Target, L-ectoine synthase from Pseudomonas: MFVRNKSDIEKTAHFVEWGAGTSHRLLTEKDGMGYTVCHTVVRAGTESLLHYRNHLEACYCIAGEGEIEDMEGNVYPIRPGDIYVLDQHDRHYLRGGKDQDLILVSVFNPPLKGDERHNLNDASGSAY

Starting nanobody, numbered sequentially along the chain: EVQLVESGGGLVQAGGSLRLSCVASGITLDDSSMAWYRQPPGNERDWVATIGRRRIRYADSVKGRFTVSRDNAKNTLYLQMNSLEPEDTATYYCWDDFYQIWGQGTLVTVSS

In silico complex, binder last:
């Protein structure tokens, strides 16, 4: 058994920052739990089109506000206490609130390695 | 076979205007998130603007002077640059966030 804080990983490859937010990967594949748990920030005003081809994802909102949109144009507001679930490897838009960051606990299975990035500065990019 | 090709760069006097284009092939731009970046000579690539399905954002340094837009029928992203300053001199790159691909860049030089 162990305890880990966000600050323990902020200087490691398990902290990833991009233009739309941050991801602190607090549990990864090497931890052997069968899933990943992240603290995720989606910055106010931002929008990302996301597609996790190799992982299912569930995200629980702990603070702020935002929205998720499916590929059929349906928009779902996300508020503290909501969970959203990508149970079909769903391609989706994720947005922070207009004036507030969206703060999530994100769960992936199978787990991430922990260093996956949305590389905004390099065409070599890596995909989950 | 996905490609982004920028054009419209050149030499312009301070206070002038340019419109950059980024033509995409091998993808449909409809509802993709795309961005403009710029790399000043000898410096790192800086974010300029992003256009998504429902959100548009600008770097503070270009707000009110630059406008990003797109024409999905032409698979083309635009950057309208007004009130250009010498500090805007850079190679401008188009980026597709979903496919994580860059264009080759187009050079903008703003003379004082």

All structures and outcomes here come from computation, so they reflect predicted interfaces rather than measured affinities.

## Variant 1: R55L and R57G

With R55L and R57G together in CDR2, predicted affinity was higher, and this variant became the current lead. In a shifted pose, L55 kept the arginine's packing against target G45, E47 and R95, while G57 largely withdrew from target G45 and T46. Removing a positive charge beside target R95 may have helped, although neither substitution was tested alone.

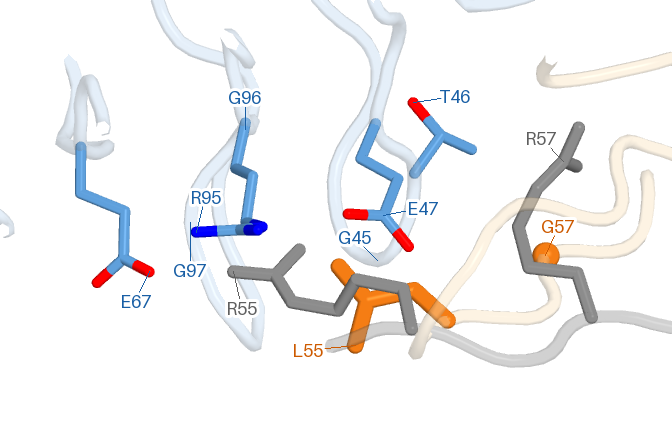
R55L and R57G near target G45, T46, E47 and R95, with old side chains gray, new ones orange and target residues blue. Here and below, any dashes link polar atoms that lie close in one sampled model; the text goes by what most predictions agree on, which may be fewer bonds.

## Variant 2: W95K

W95K in CDR3 left predicted binding essentially unchanged, and it was not kept. The tryptophan had rested against target W18, whereas lysine only grazed target E17, W18 and G19. That aromatic contact appeared dispensable.

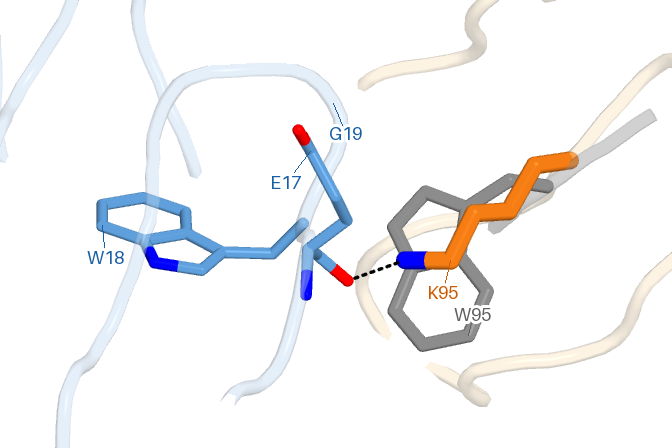
W95K beside target E17, W18 and G19.

## Variant 3: R54P and D97W

Combining R54P in CDR2 with D97W in CDR3 made predicted affinity much lower, and both were dropped. No reliable pose emerged. R54 had formed a salt bridge with target E67, and D97 had hydrogen-bonded to target G19, A20 and S48. Proline lacks both charge and a backbone NH, and tryptophan is far bulkier than aspartate, so either could have been responsible.

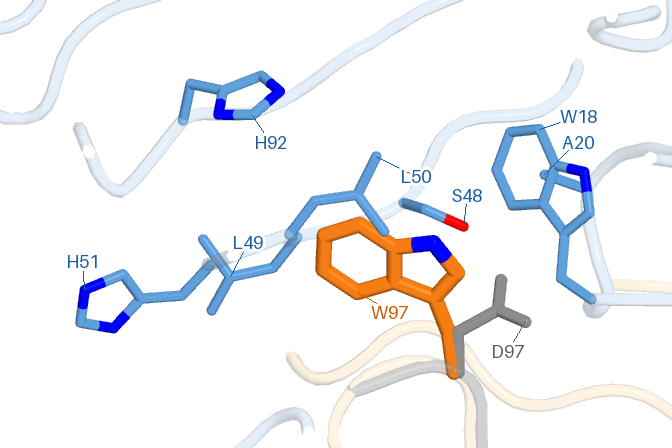
D97W, laid onto the earlier pose, near target A20, S48 and L49.

## Variant 4: Q100K

Predicted binding improved with Q100K in CDR3, which joined the current lead. Glutamine had hydrogen-bonded to target Y128. As the pose shifted, lysine instead bonded to the backbone of target L49 and lay against target L120 and G125. Its long, flexible side chain may suit reaching that backbone carbonyl.

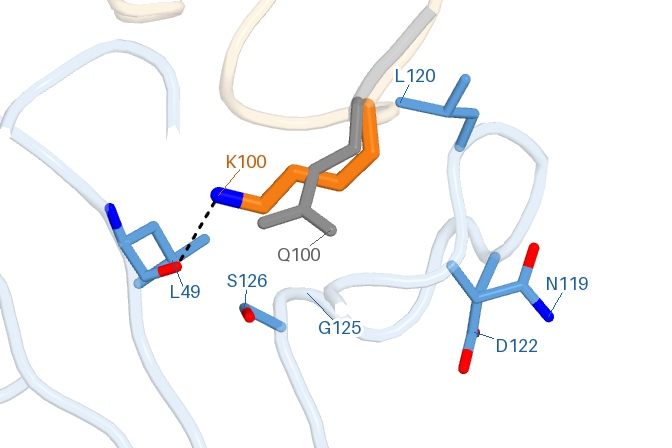
Q100K near target L49, L120 and G125, with the old binder laid onto the new pose.

## Variant 5: F98Y

F98Y in CDR3 reduced predicted binding and was set aside. Phenylalanine had packed against target L49 and R91. Tyrosine kept the L49 contact and hydrogen-bonded to R91, but binder R53 stopped packing against target E47. The added hydrogen bond apparently did not offset what was lost.

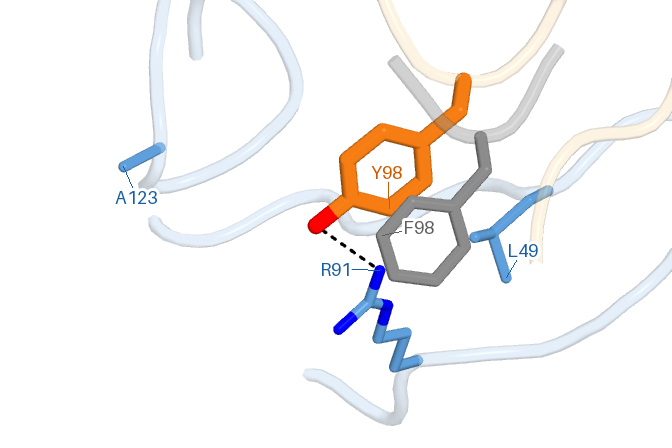
F98Y beside target L49 and R91.

## Variant 6: R54K

Predicted affinity decreased sharply with R54K, so the current lead kept arginine. R54 had lain against target V75 and R95, while the lysine variant could not be placed with confidence. Since the charge was preserved, arginine's reach or flat guanidinium group probably mattered.

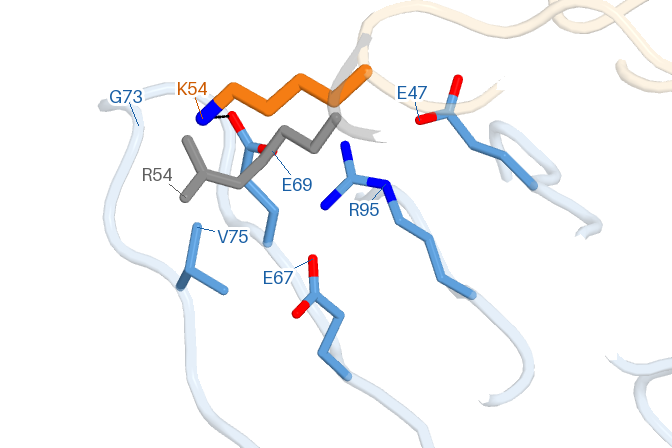
R54K among target E67, E69, V75 and R95.

## Variant 7: R53H and K100R

R53H in CDR2 and K100R in CDR3 together gave much lower predicted affinity, and neither was retained. Histidine reduced the R53 salt bridge with target E69 to a hydrogen bond, though binder R54 gained a bridge to E69. R100 touched target H118 and lost lysine's bond to the target L49 backbone. Either change could account for the decline.

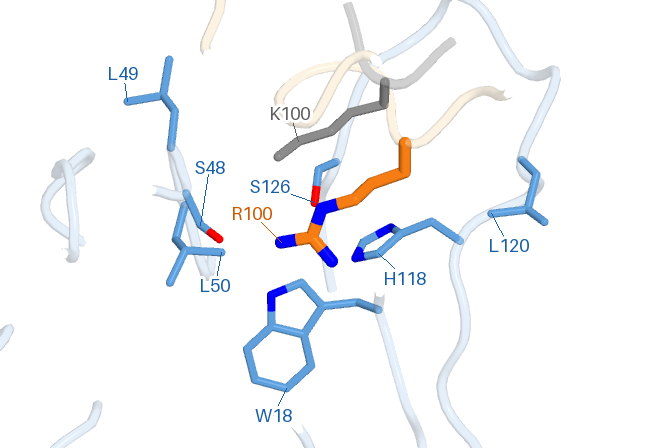
K100R near target L49, H118 and L120.

## Variant 8: S33F and W95Y

Pairing S33F in CDR1 with W95Y in CDR3 greatly reduced predicted binding, leaving the current lead in place. No dependable pose was found. S33 had hydrogen-bonded to target E47, and W95 had packed against target L120. Position 95 had tolerated lysine earlier, which casts suspicion on the bulky phenylalanine without proving its role.

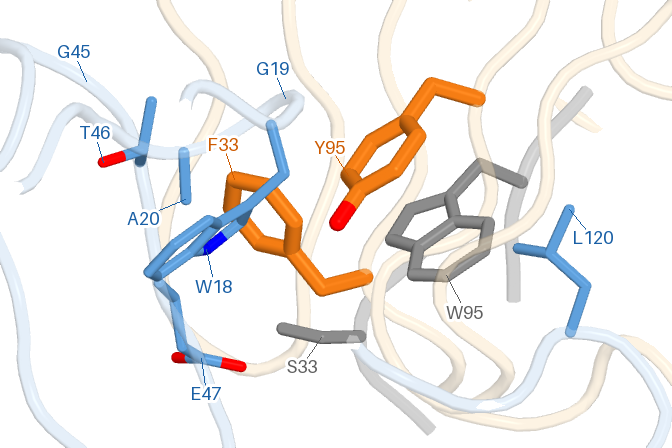
S33F and W95Y near target W18, E47 and L120.

## Variant 9: T50I and Y99W

For T50I in CDR2 with Y99W in CDR3, predicted affinity was far lower, and the pair was discarded. T50 had sat against target T46, while Y99 only brushed target D122 and A123. Both replacements were larger and might have crowded the interface, but the variant had no trustworthy pose to show this.

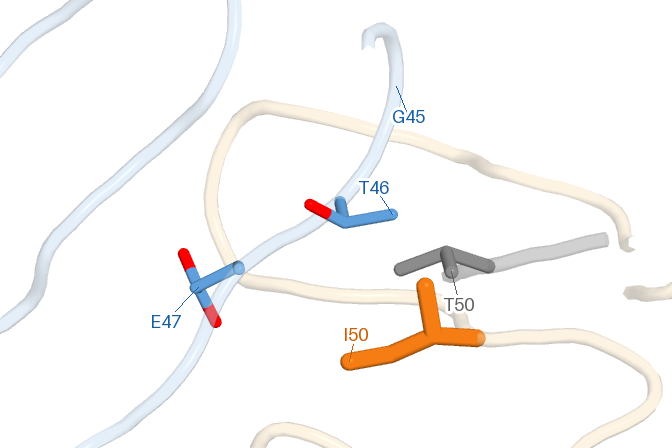
T50I beside target G45, T46 and E47.

## Variant 10: L29I and Y99H

L29I in CDR1 and Y99H in CDR3 increased predicted affinity and entered the current lead together. Position 29 made no lasting target contact before or after, and H99, like the tyrosine, only skimmed target A123. Binder framework D46 gained a salt bridge with target R43, but the substituted residues' own contacts did not explain the improvement.

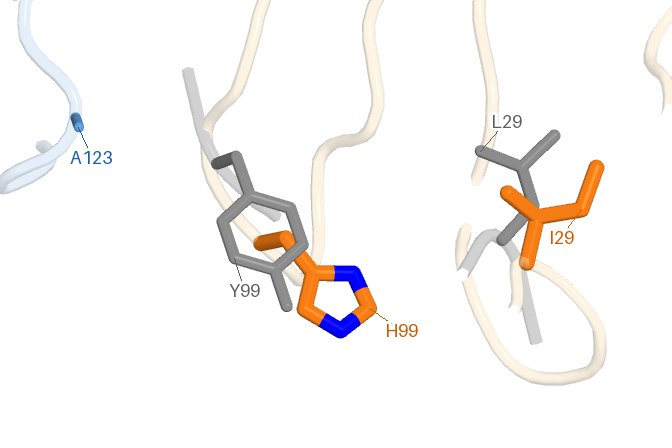
Y99H and L29I, with target A123.

## Variant 11: G57N

Predicted binding was strongly reduced by G57N in CDR2, so glycine stayed. Asparagine pressed against target G45, which glycine had scarcely reached, and the pose moved. Despite new hydrogen bonds elsewhere, the binder lost its D46 bridge to target R43 and some packing against target T46 and E47. A side chain here may have pushed the loop out of position.

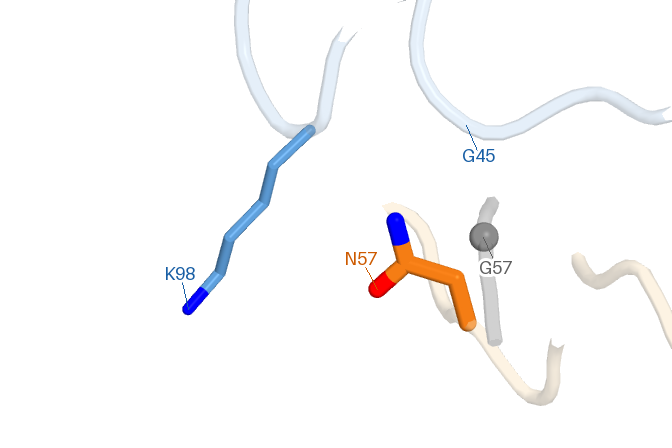
G57N beside target G45 and K98.

## Variant 12: R54Y

R54Y made predicted affinity much lower and was not carried forward. In the current lead, R54 bridged to target E67 and packed against target V75 and R95; with tyrosine, no convincing pose remained. Alongside the lysine result, this suggested that neither a flat group nor a positive charge was enough by itself.

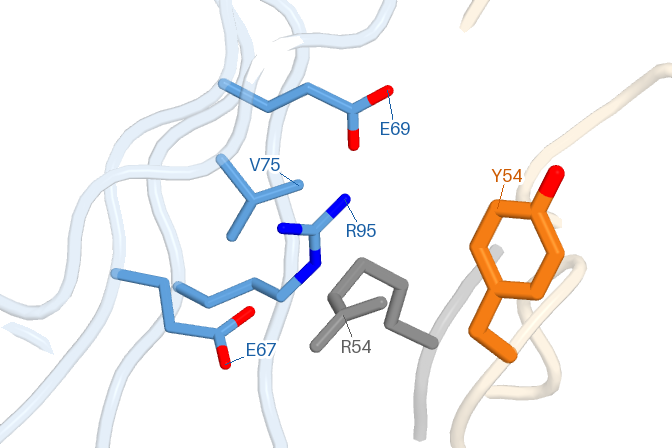
R54Y, laid onto the earlier pose, among target E67, E69, V75 and R95.

## Variant 13: L55M

With L55M in CDR2, predicted binding was about the same, and leucine remained. Methionine covered the same target residues, G45, T46 and R95, as might be expected of a similarly sized hydrophobic side chain.

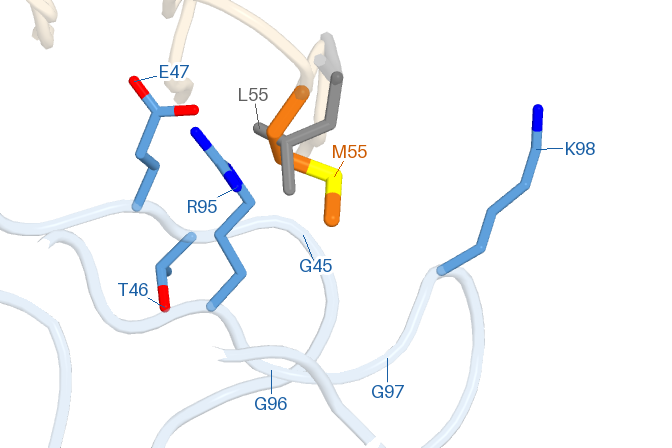
L55M against target G45, T46 and R95.

## Variant 14: T50H and L55T

T50H and L55T, both in CDR2, caused a large decrease in predicted affinity and were left behind. H50 engaged target T46 and E47 more closely than threonine had, and T55 kept leucine's partners. However, the bonds from binder D46 to target R43 and from binder K100 to target L49 disappeared. Bulk at 50 or polarity at 55 may have unsettled the fit.

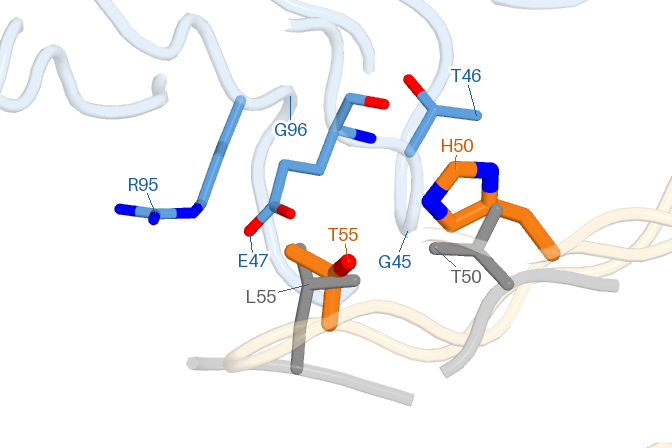
L55T and T50H near target G45, T46, E47 and R95.

## Variant 15: L55I and D97S

Predicted affinity was lower with L55I in CDR2 and D97S in CDR3, so the current lead stood. Isoleucine traded contact with target R95 for target E47, while serine preserved aspartate's contacts with target S48 and L49. The pose shifted and binder D46 lost its bridge to target R43, but the cause could not be assigned to either substitution.

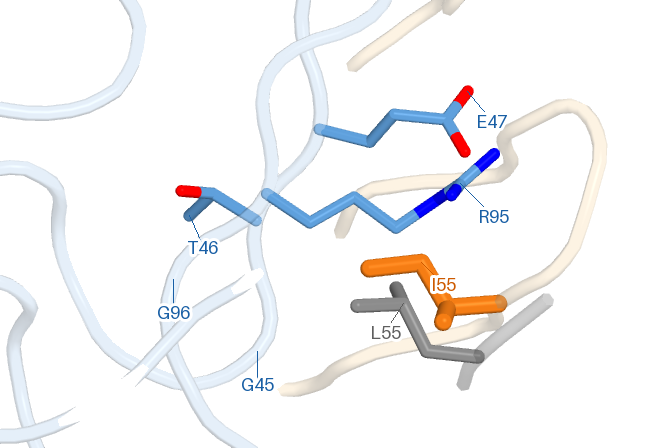
L55I near target G45, T46, E47 and R95.

## Variant 16: F98N

F98N in CDR3 improved predicted binding, and this variant became the current lead. Asparagine kept phenylalanine's contact with target L49 and added packing and a hydrogen bond to target Y93. Binder S33 gained a bond to the target E47 backbone, although binder D46 lost its salt bridge. Given the earlier tyrosine result, a compact polar group seemed to fit better than a ring.

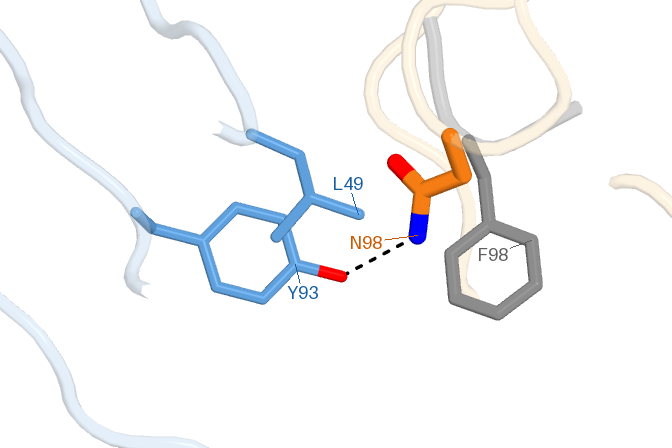
F98N beside target L49 and Y93.

## Variant 17: L55V

L55V produced no clear change in predicted affinity and was not adopted. The shorter valine touched only target G45, giving up leucine's contacts with target T46 and R95. That extra packing seemed to contribute little.

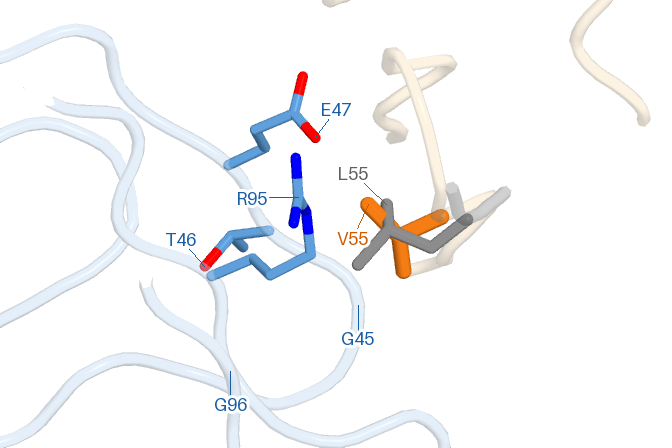
L55V near target G45, T46 and R95.

## What the predictions favor

Variant 16 was the best overall, carrying L29I, R55L, R57G, F98N, Y99H and Q100K. Its interface was modelled confidently, and its predicted affinity was far higher than the starting nanobody's.

Final sequence: EVQLVESGGGLVQAGGSLRLSCVASGITIDDSSMAWYRQPPGNERDWVATIGRRLIGYADSVKGRFTVSRDNAKNTLYLQMNSLEPEDTATYYCWDDNHKIWGQGTLVTVSS

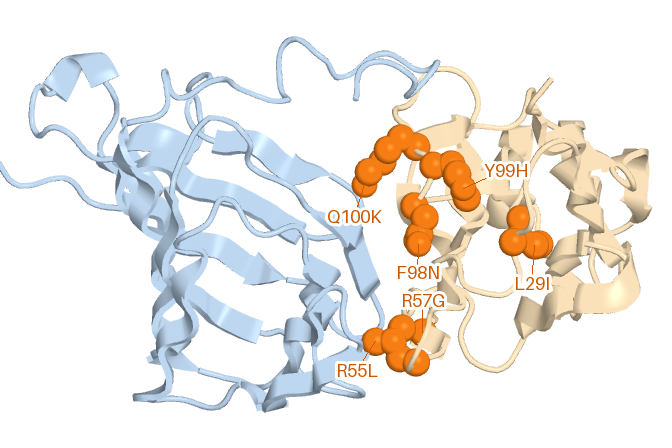
The final complex, with the target pale blue, the binder pale orange and side chains that differ from the start as orange spheres.

The predictions favored a binder built around the target's G45–L49 stretch and the neighboring strands. In CDR2, R53 and R54 paired with target E69 and E67, and every replacement tried at 54 fared badly. Position 55, beside target R95, accepted the hydrophobic leucine, methionine or valine, while glycine was preferred at 57.

Small polar residues lined target E47–L49: S33 bonded to E47, D97 to the L49 backbone, and N98 reached across to target Y93. K100 also bonded to the target L49 backbone, and framework W47 covered target G45 and T46.

The predictions argued against replacing R54, even with lysine, or introducing asparagine at 57 or tyrosine at 98. Larger residues at 33, 50 and 97, along with R53H and K100R, also looked unfavorable, though these were tested only in pairs.